Mutating an antibody Fv against the RimM PRC barrel

The target is the PRC barrel domain of ribosome maturation factor RimM from Clavibacter sepedonicus: PDAWYDHQLVGLKVLRDGVEVGTVSLVDHFPAQDLLHVDTPSGTVLVPFVQAIVPSVDVEAGTLVITPPLGL

The starting Fv, numbered sequentially along each chain, is: VH: QVQLQQPGAELVKPGASVKVSCKASGYTFDFFLFYWVKQRPGQGLEWIGRILAFSGAANYNQKFKGKATLTVDKSSSTAYMQLSSLTSEDSAVYYCAIAKLFVPVGLSYWGQGTSVTVSS VL: DIVMTQSQKFMSTSVGDRVSVTCKASQNINKYLAWYQQKPGQSPKALIYSASNRLSGVPDRFTGSGSGTDFTLTISNVQSEDLAEYFCQQSFGGVLTFGAGTKLELK

The two are predicted to dock like this:
């Protein structure tokens, strides 16, 4: 399916521009949209779980890619 | 610097509705996550609901479903909370607060609060 | 809903003392716990996020600790301006909940 269970997402390494920036620690649920909590060395950040921001998820590789807005 | 502006007071009659605004600046509006919080005099804080400015998706404390409706207006950089079917139990100070997406801070910025008074 | 319990409604202290405000969650909330200070007539002010991270501008005499279910806000070298009410708040679940508050008073 197009959906992911929480246990598949929690623990994934988060990559930004090919560099590991953190780990998914929690999936925060809204109707029709989720928000990822990503633990980074400087604290937890909130990342919308939508294609534009999270273009790829690879559960077998244990990774998830983010493309935050320019300047972030 | 993030700033949140709320009206100071709203006087309303029982049974009416009120729409409380929260005008935000200092960050990209789409990347605010707005929270609304109720505080009755001398009492603690109750979370009402939250809304992602990005998508308009909202979720609510079950206690406030049917009472509160959250919306955003991107063109005016303003979040709104509408309270319906007002009773004296709705008299309280209502805060908007935000978390910023993509940065490592929690619920860091709070408005000054809107005092809603429901009186006949 | 996750219930946040602050067992002390009031705490008395003296300037220069060390005081600890406790907060207990009804289930494991990992580190998703924040602390707020509120003075009469003012909005809450965030002090700590993610259990132990101080916000910018918060004096280093405020320290947050704990994880799981038991959390503590410690104020070392209490100052008179620290007289306020302190609330914990969890953000682990889909419903945010606050502790009932602990009011810090000078003896």
């Amino acid at each position: 399916p197009d959906a992911w269970y929480d246990h598949q997402l929690v623990g994934l390494k988060v990559l930004r521009d090919g560099v590991e920036v953190g780990t998914v620690s929690l999936v925060d649920h809204f109707p029709a949209q989720d928000l990822l909590h990503v633990d980074t060395p400087s604290g937890t950040v909130l990342v919308p779980f939508v294609q534009a921001i999270v273009p790829s998820v690879d559960v077998e590789a244990g990774t998830l890619v983010i493309t935050p807005p320019l300047g972030l | 610097q993030v700033q949140l502006q709320q009206p100071g007071a709203e006087l309303v009659k029982p049974g009416a509705s009120v729409k409380v605004s929260c005008k935000a600046s200092g960050y990209t509006f789409d990347f605010f996550l707005f929270y609304w919080v109720k505080q009755r005099p001398g009492q603690g804080l109750e979370w009402i609901g939250r809304i992602l400015a990005f998508s308009g998706a909202a979720n609510y404390n079950q206690k406030f479903k049917g009472k509160a409706t959250l919306t955003v207006d991107k063109s005016s950089s303003t979040a709104y909370m509408q309270l319906s079917s007002l009773t004296s139990e709705d008299s309280a100070v209502y805060y908007c607060a935000i978390a910023k997406l993509f940065v490592p801070v929690g619920l860091s910025y709070w408005g000054q609060g809107t005092s809603v008074t429901v009186s006949s | 809903d996750i219930v946040m319990t602050q067992s002390q409604k009031f705490m008395s202290t003296s300037v220069g003392d060390r005081v600890s405000v406790t907060c207990k969650a009804s289930q494991n909330i990992n580190k998703y716990l924040a602390w707020y200070q509120q003075k009469p007539g003012q909005s809450p002010k965030a002090l700590i996020y993610s259990a132990s991270n101080r916000l910018s501008g918060v004096p280093d005499r405020f320290t947050g600790s704990g994880s799981g279910t038991d959390f503590t806000l410690t104020i070392s070298n209490v100052q008179s301006e620290d007289l306020a009410e302190y609330f914990c708040q969890q953000s682990f679940g889909g419903v945010l909940t606050f502790g009932a508050g602990t009011k810090l008073e000078l003896k």

Every structure and change in binding here is computed, not measured.

We begin with VH R50M/L52F. The arginine forms a salt bridge with target D28 and leans on F30, while the leucine touches target F30, Q33 and L35. The pair is predicted to underperform the starting design badly, so that design remains the incumbent. Methionine keeps the target F30 contact, but VH positions 33, 52 and 57 lose it. The broken salt bridge and disturbed packing may both contribute.

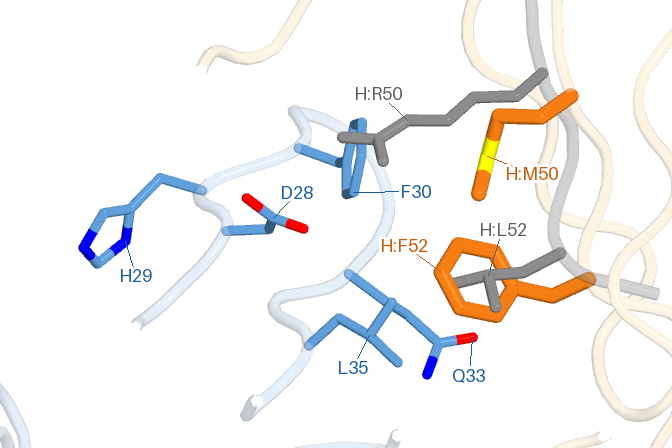
VH R50M/L52F beside target D28, F30, Q33 and L35, with old side chains gray, new ones orange and target residues blue. Each close-up shows one of several predicted models, with close polar atoms joined by dashes; the discussion ignores those that don't recur across predictions.

Round two combines VH L52Q, at that same leucine, with VL Y49F, whose tyrosine grazes target S42. The variant is predicted to bind far less strongly than the incumbent. Glutamine retains target F30 and L35 and hydrogen-bonds to Q33, while phenylalanine skims target G43 and T44. Perhaps an amide is costly to bury among hydrophobic neighbors.

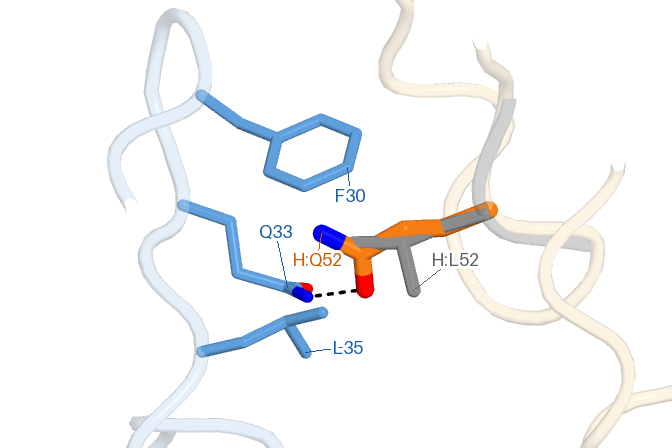
VH L52Q with target F30, Q33 and L35.

In VH N59L/VL Y32V, the original asparagine rests on target F30, and the tyrosine hydrogen-bonds to target S25 and covers L26. Should the binder carry both mutations, its affinity is expected to fall steeply. The complex cannot be modelled reliably, leaving no new contacts to interpret.

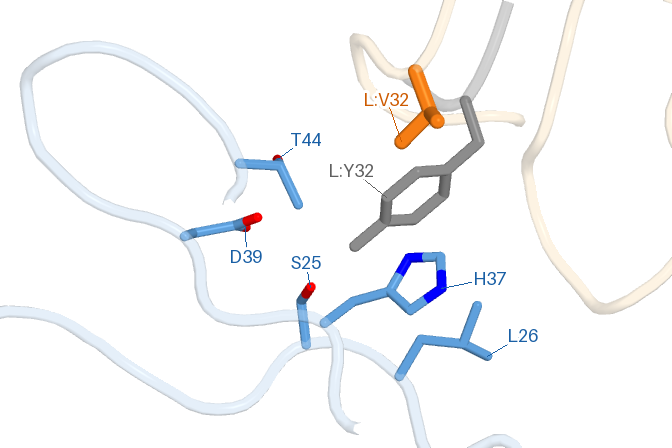
VL Y32V near target S25, L26 and H37.

VH V103M/VL F92M replaces a valine that brushes target T44 and V45 and a phenylalanine lying against target L26. Afterward, the modelled binder holds on about as tightly as the incumbent, which stays. Both methionines make only glancing contacts, suggesting that the VL F92 ring is dispensable.

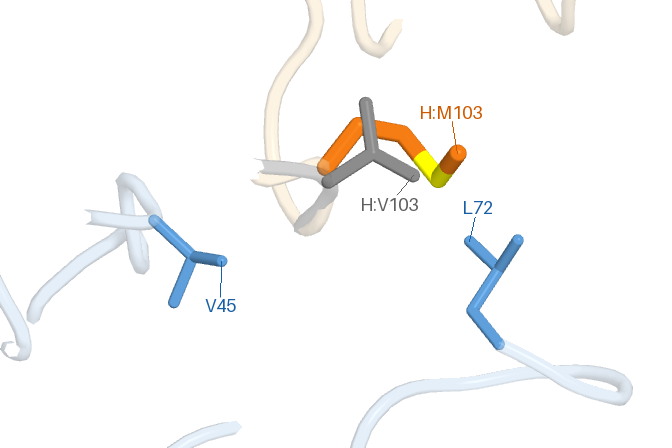
VH V103M with target V45 and L72.

Next is VH F31Y/F54L. The first ring touches target P69 and L72, the second target V50. This pair is predicted to outperform the incumbent and is carried forward. Tyrosine stays against target P69, and leucine meets target P48. The smaller side chain may seat better there, though either mutation could supply the gain.

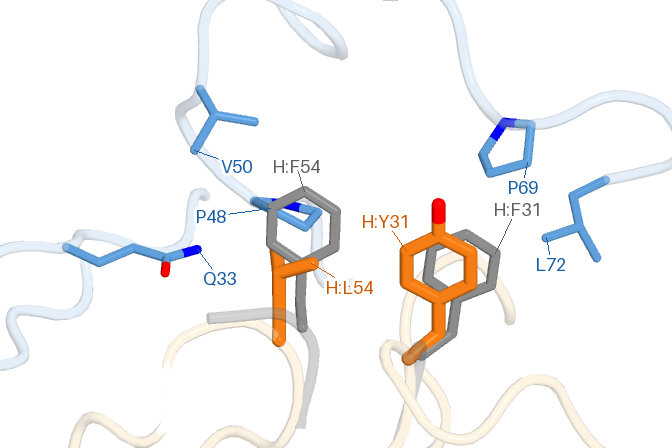
VH F31Y/F54L with target P48, V50, P69 and L72.

VH A57K/VL Y32S changes an alanine against target F30 and the tyrosine engaging target S25, L26 and now H37. Predicted binding is weaker than the incumbent's. Lysine shifts to target P31, serine finds no lasting partner, and VH S55 loses its hydrogen bond to target Q33. Serine is probably too short to stand in for tyrosine.

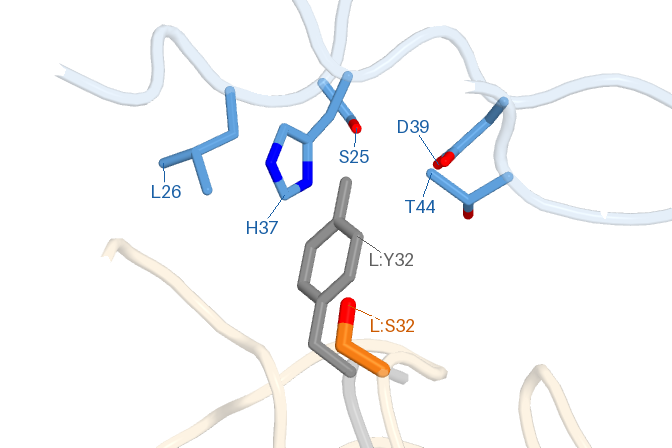
VL Y32S near target S25, L26 and H37.

Round seven tries VH L54W/N59L. The leucine sits on target P48, while the asparagine touches target F30 and here hydrogen-bonds to the target H29 backbone. With these mutations, computed affinity drops sharply. Tryptophan contacts target I53 instead, and the new leucine keeps target F30 without the hydrogen bond. Added bulk or lost polarity could be responsible.

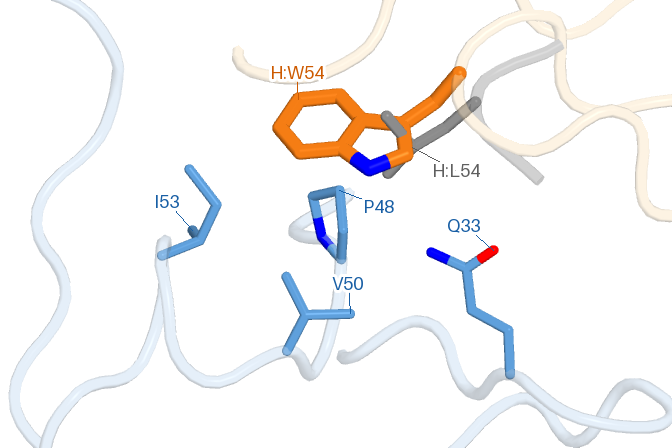
VH L54W among target P48, V50 and I53.

VH Y27E/L33I alters residues that contact target L72 and F30, respectively. The binder is then predicted to hold on much more loosely. Glutamate leaves target L72, and isoleucine only skims target F30, L35 and L46. Charge likely suits the first site poorly, and branching nearer the backbone may spoil the second.

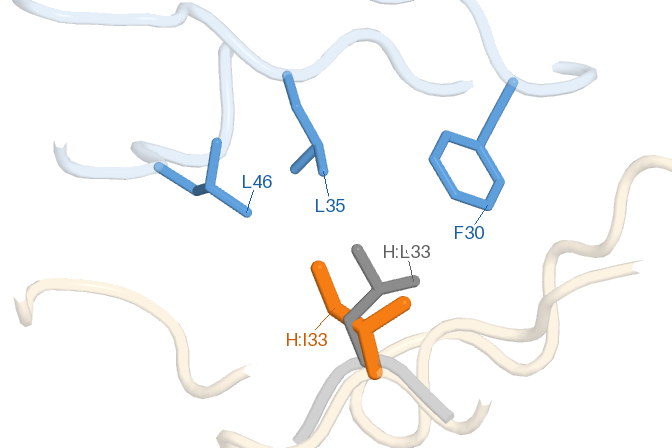
VH L33I with target F30, L35 and L46.

VH L52I/VL Y32S revisits a leucine currently touching target Q33 and the tyrosine spanning target S25, L26 and H37. The combination falls far short of the incumbent in the prediction. Isoleucine reaches target F30 and L35, but VH L33 and L101 lose their respective contacts with them, and serine again sits idle. Since the earlier VL Y32S variant suffered less, isoleucine may add its own penalty.

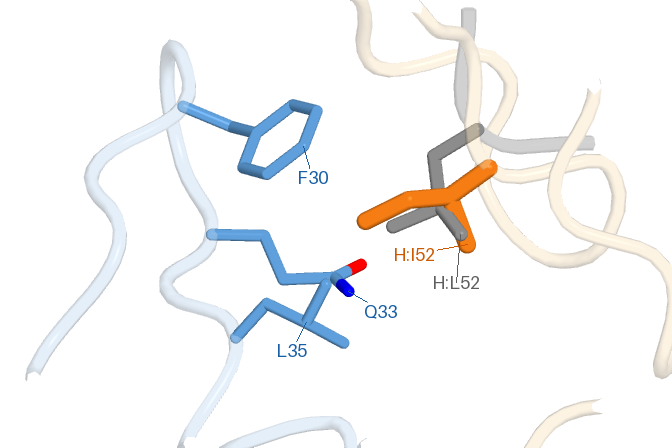
VH L52I with target F30, Q33 and L35.

In VH L33I/P104R, the leucine starts against target F30 and the proline against target S42, G43 and V45. The variant is expected to bind far less strongly. Arginine hydrogen-bonds to target S42 and keeps G43 but gives up V45, while isoleucine again makes only marginal contact. The new bond apparently cannot repay the lost packing or proline's rigidity.

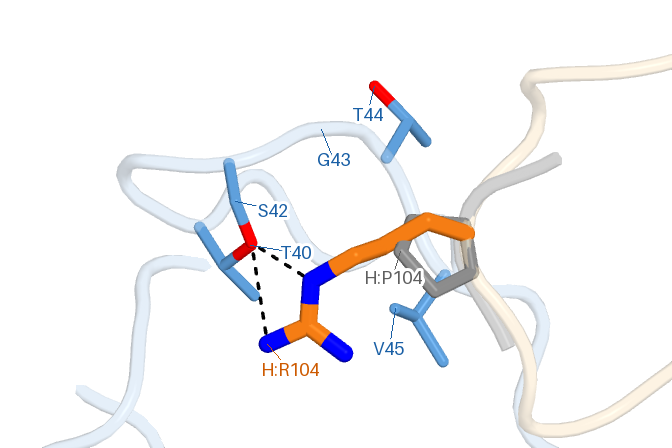
VH P104R beside target S42, G43 and V45.

Round eleven brings VH Y27D/F102M. The tyrosine touches target L72. The phenylalanine makes a backbone-to-backbone hydrogen bond with target L46 and nestles among target P48, I53, P68, P69 and L72. If both are replaced, predicted affinity falls. Aspartate disengages, while methionine preserves the backbone bond and most packing, trading target P69 for V47. A flexible chain may only partly mimic the ring, though the lost tyrosine could equally explain the result.

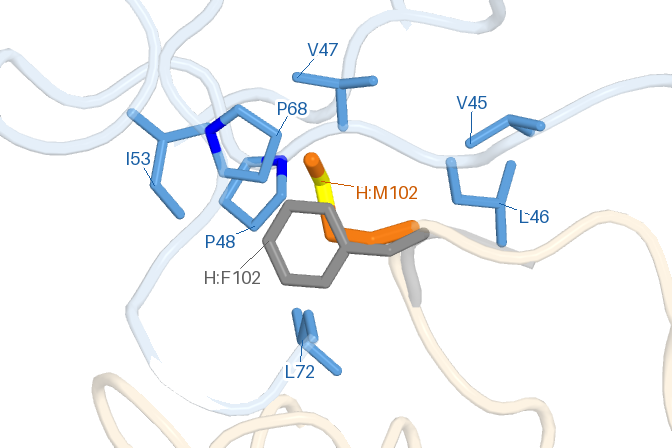
VH F102M among target L46, V47, P48, I53, P68 and L72.

VH N59M/F102Y changes that same phenylalanine, along with the asparagine contacting target H29 and F30. The modelled grip becomes much looser. Methionine merely grazes target H29, and tyrosine keeps the backbone bond but loses target P68 and L72. Plausibly the hydroxyl is unwelcome in this hydrophobic patch, and the asparagine's amide may be missed too.

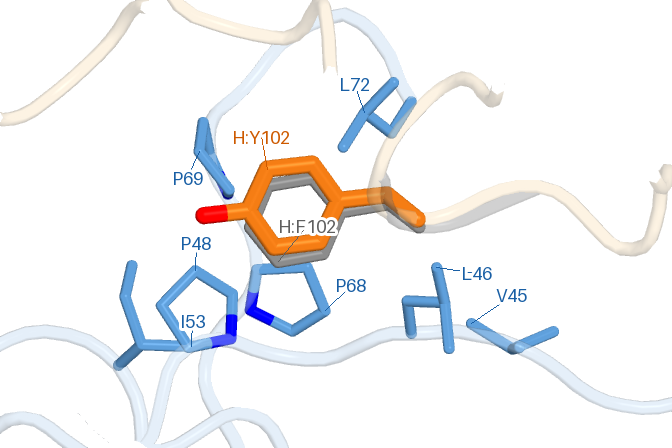
VH F102Y among target L46, P48, I53, P68, P69 and L72.

VH T28P/K100L replaces two residues with no persistent target contact. The pair is predicted to outperform the incumbent and takes its place. Neither new residue engages the target steadily, so contacts do not explain the gain. An effect on loop conformation is one possibility.

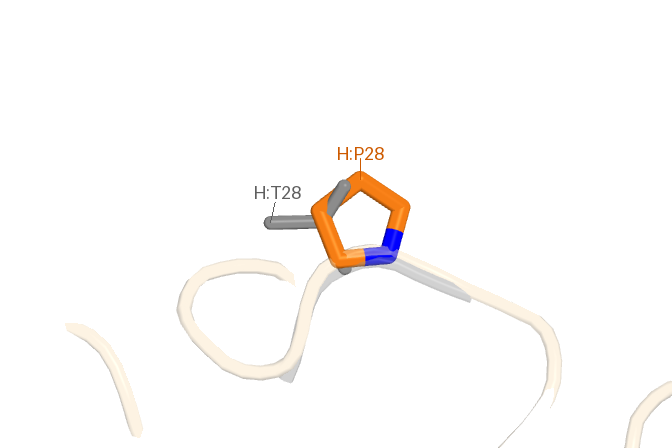
VH T28P, with no target residue close enough to draw.

VH V105G/VL N30R likewise starts from residues without a stable partner on the target. This variant is computed to bind more strongly and becomes the incumbent. Arginine hydrogen-bonds to the backbone of target S25, and glycine brushes target T44. The arginine's reach may help, as may the glycine's backbone freedom, but the two cannot be separated.

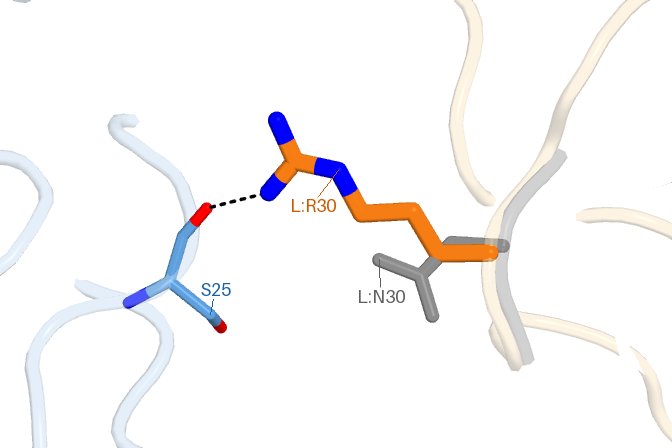
VL N30R beside target S25.

VH N59L/VL R30H exchanges the asparagine on target F30 and the arginine bonded to target S25. Should the binder carry these, its predicted affinity falls a long way. Histidine loses the bond, probably for lack of reach. Leucine still touches target F30, but VH A57 comes away from it and VH L52 leaves target L35. A new hydrogen bond from VH R50 to the target H29 backbone evidently does not compensate.

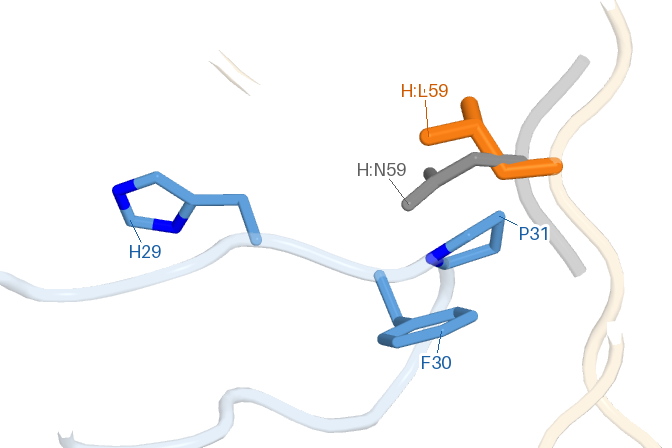
VH N59L with target H29, F30 and P31.

VH N59Q/A99H changes the same asparagine on target F30 and an alanine just reaching target L46. The binder is predicted to hold on about as tightly as the incumbent, which is retained. Glutamine keeps target F30, histidine settles against target L46, and VL Y32 gains a hydrogen bond to target H37. However, VH L52 loses packing and VL K31 loses its salt bridge to target D39, so gains and losses may cancel.

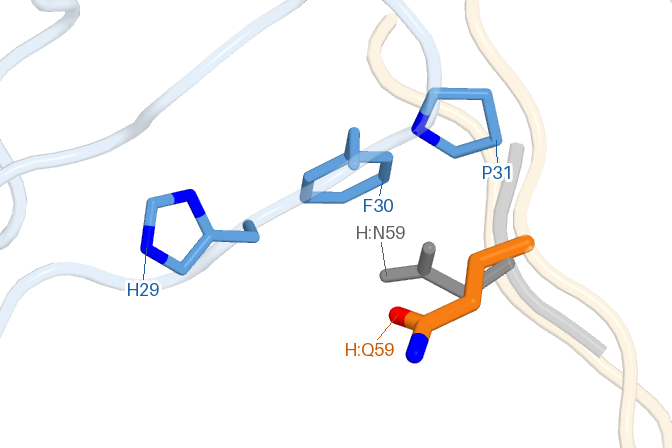
VH N59Q with target H29, F30 and P31.

The best design carries VH T28P/F31Y/F54L/K100L/V105G and VL N30R. Its interface is modelled with confidence, and it is predicted to bind far better than the start: VH: QVQLQQPGAELVKPGASVKVSCKASGYPFDYFLFYWVKQRPGQGLEWIGRILALSGAANYNQKFKGKATLTVDKSSSTAYMQLSSLTSEDSAVYYCAIALLFVPGGLSYWGQGTSVTVSS VL: DIVMTQSQKFMSTSVGDRVSVTCKASQNIRKYLAWYQQKPGQSPKALIYSASNRLSGVPDRFTGSGSGTDFTLTISNVQSEDLAEYFCQQSFGGVLTFGAGTKLELK

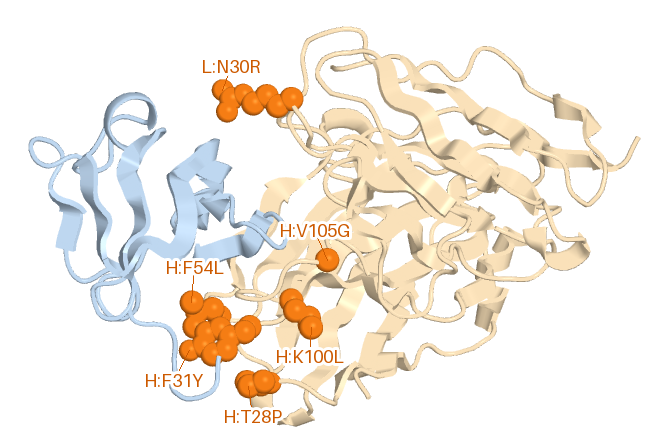
The whole final complex, with the target pale blue, the binder pale orange and side chains that differ from the start as orange spheres.

Because mutations always come in pairs, preferences at single positions remain inferences. The predictions favor a hydrophobic core in which VH L101 covers target L35, L46 and P48, and VH F102 bonds to the target L46 backbone while its ring fills the patch around target I53, P68 and L72. VH Y27, Y31, L54 and P104 extend that packing. Around target F30, they favor leucine at VH 33 and 52, alanine at VH 57, an amide at VH 59, and VH R50 paired with target D28. Near target S25, they favor the hydrogen-bonding ring of VL Y32 and the long reach of VL R30.

The changes to avoid, on these predictions, are acids at VH 27, beta-branching at VH 33 or 52, tryptophan at VH 54, leucine or methionine at VH 59, tyrosine or methionine at VH 102, and small residues at VL 32. The predicted gains come from leaving the core intact and adjusting its rim and the loops that present it.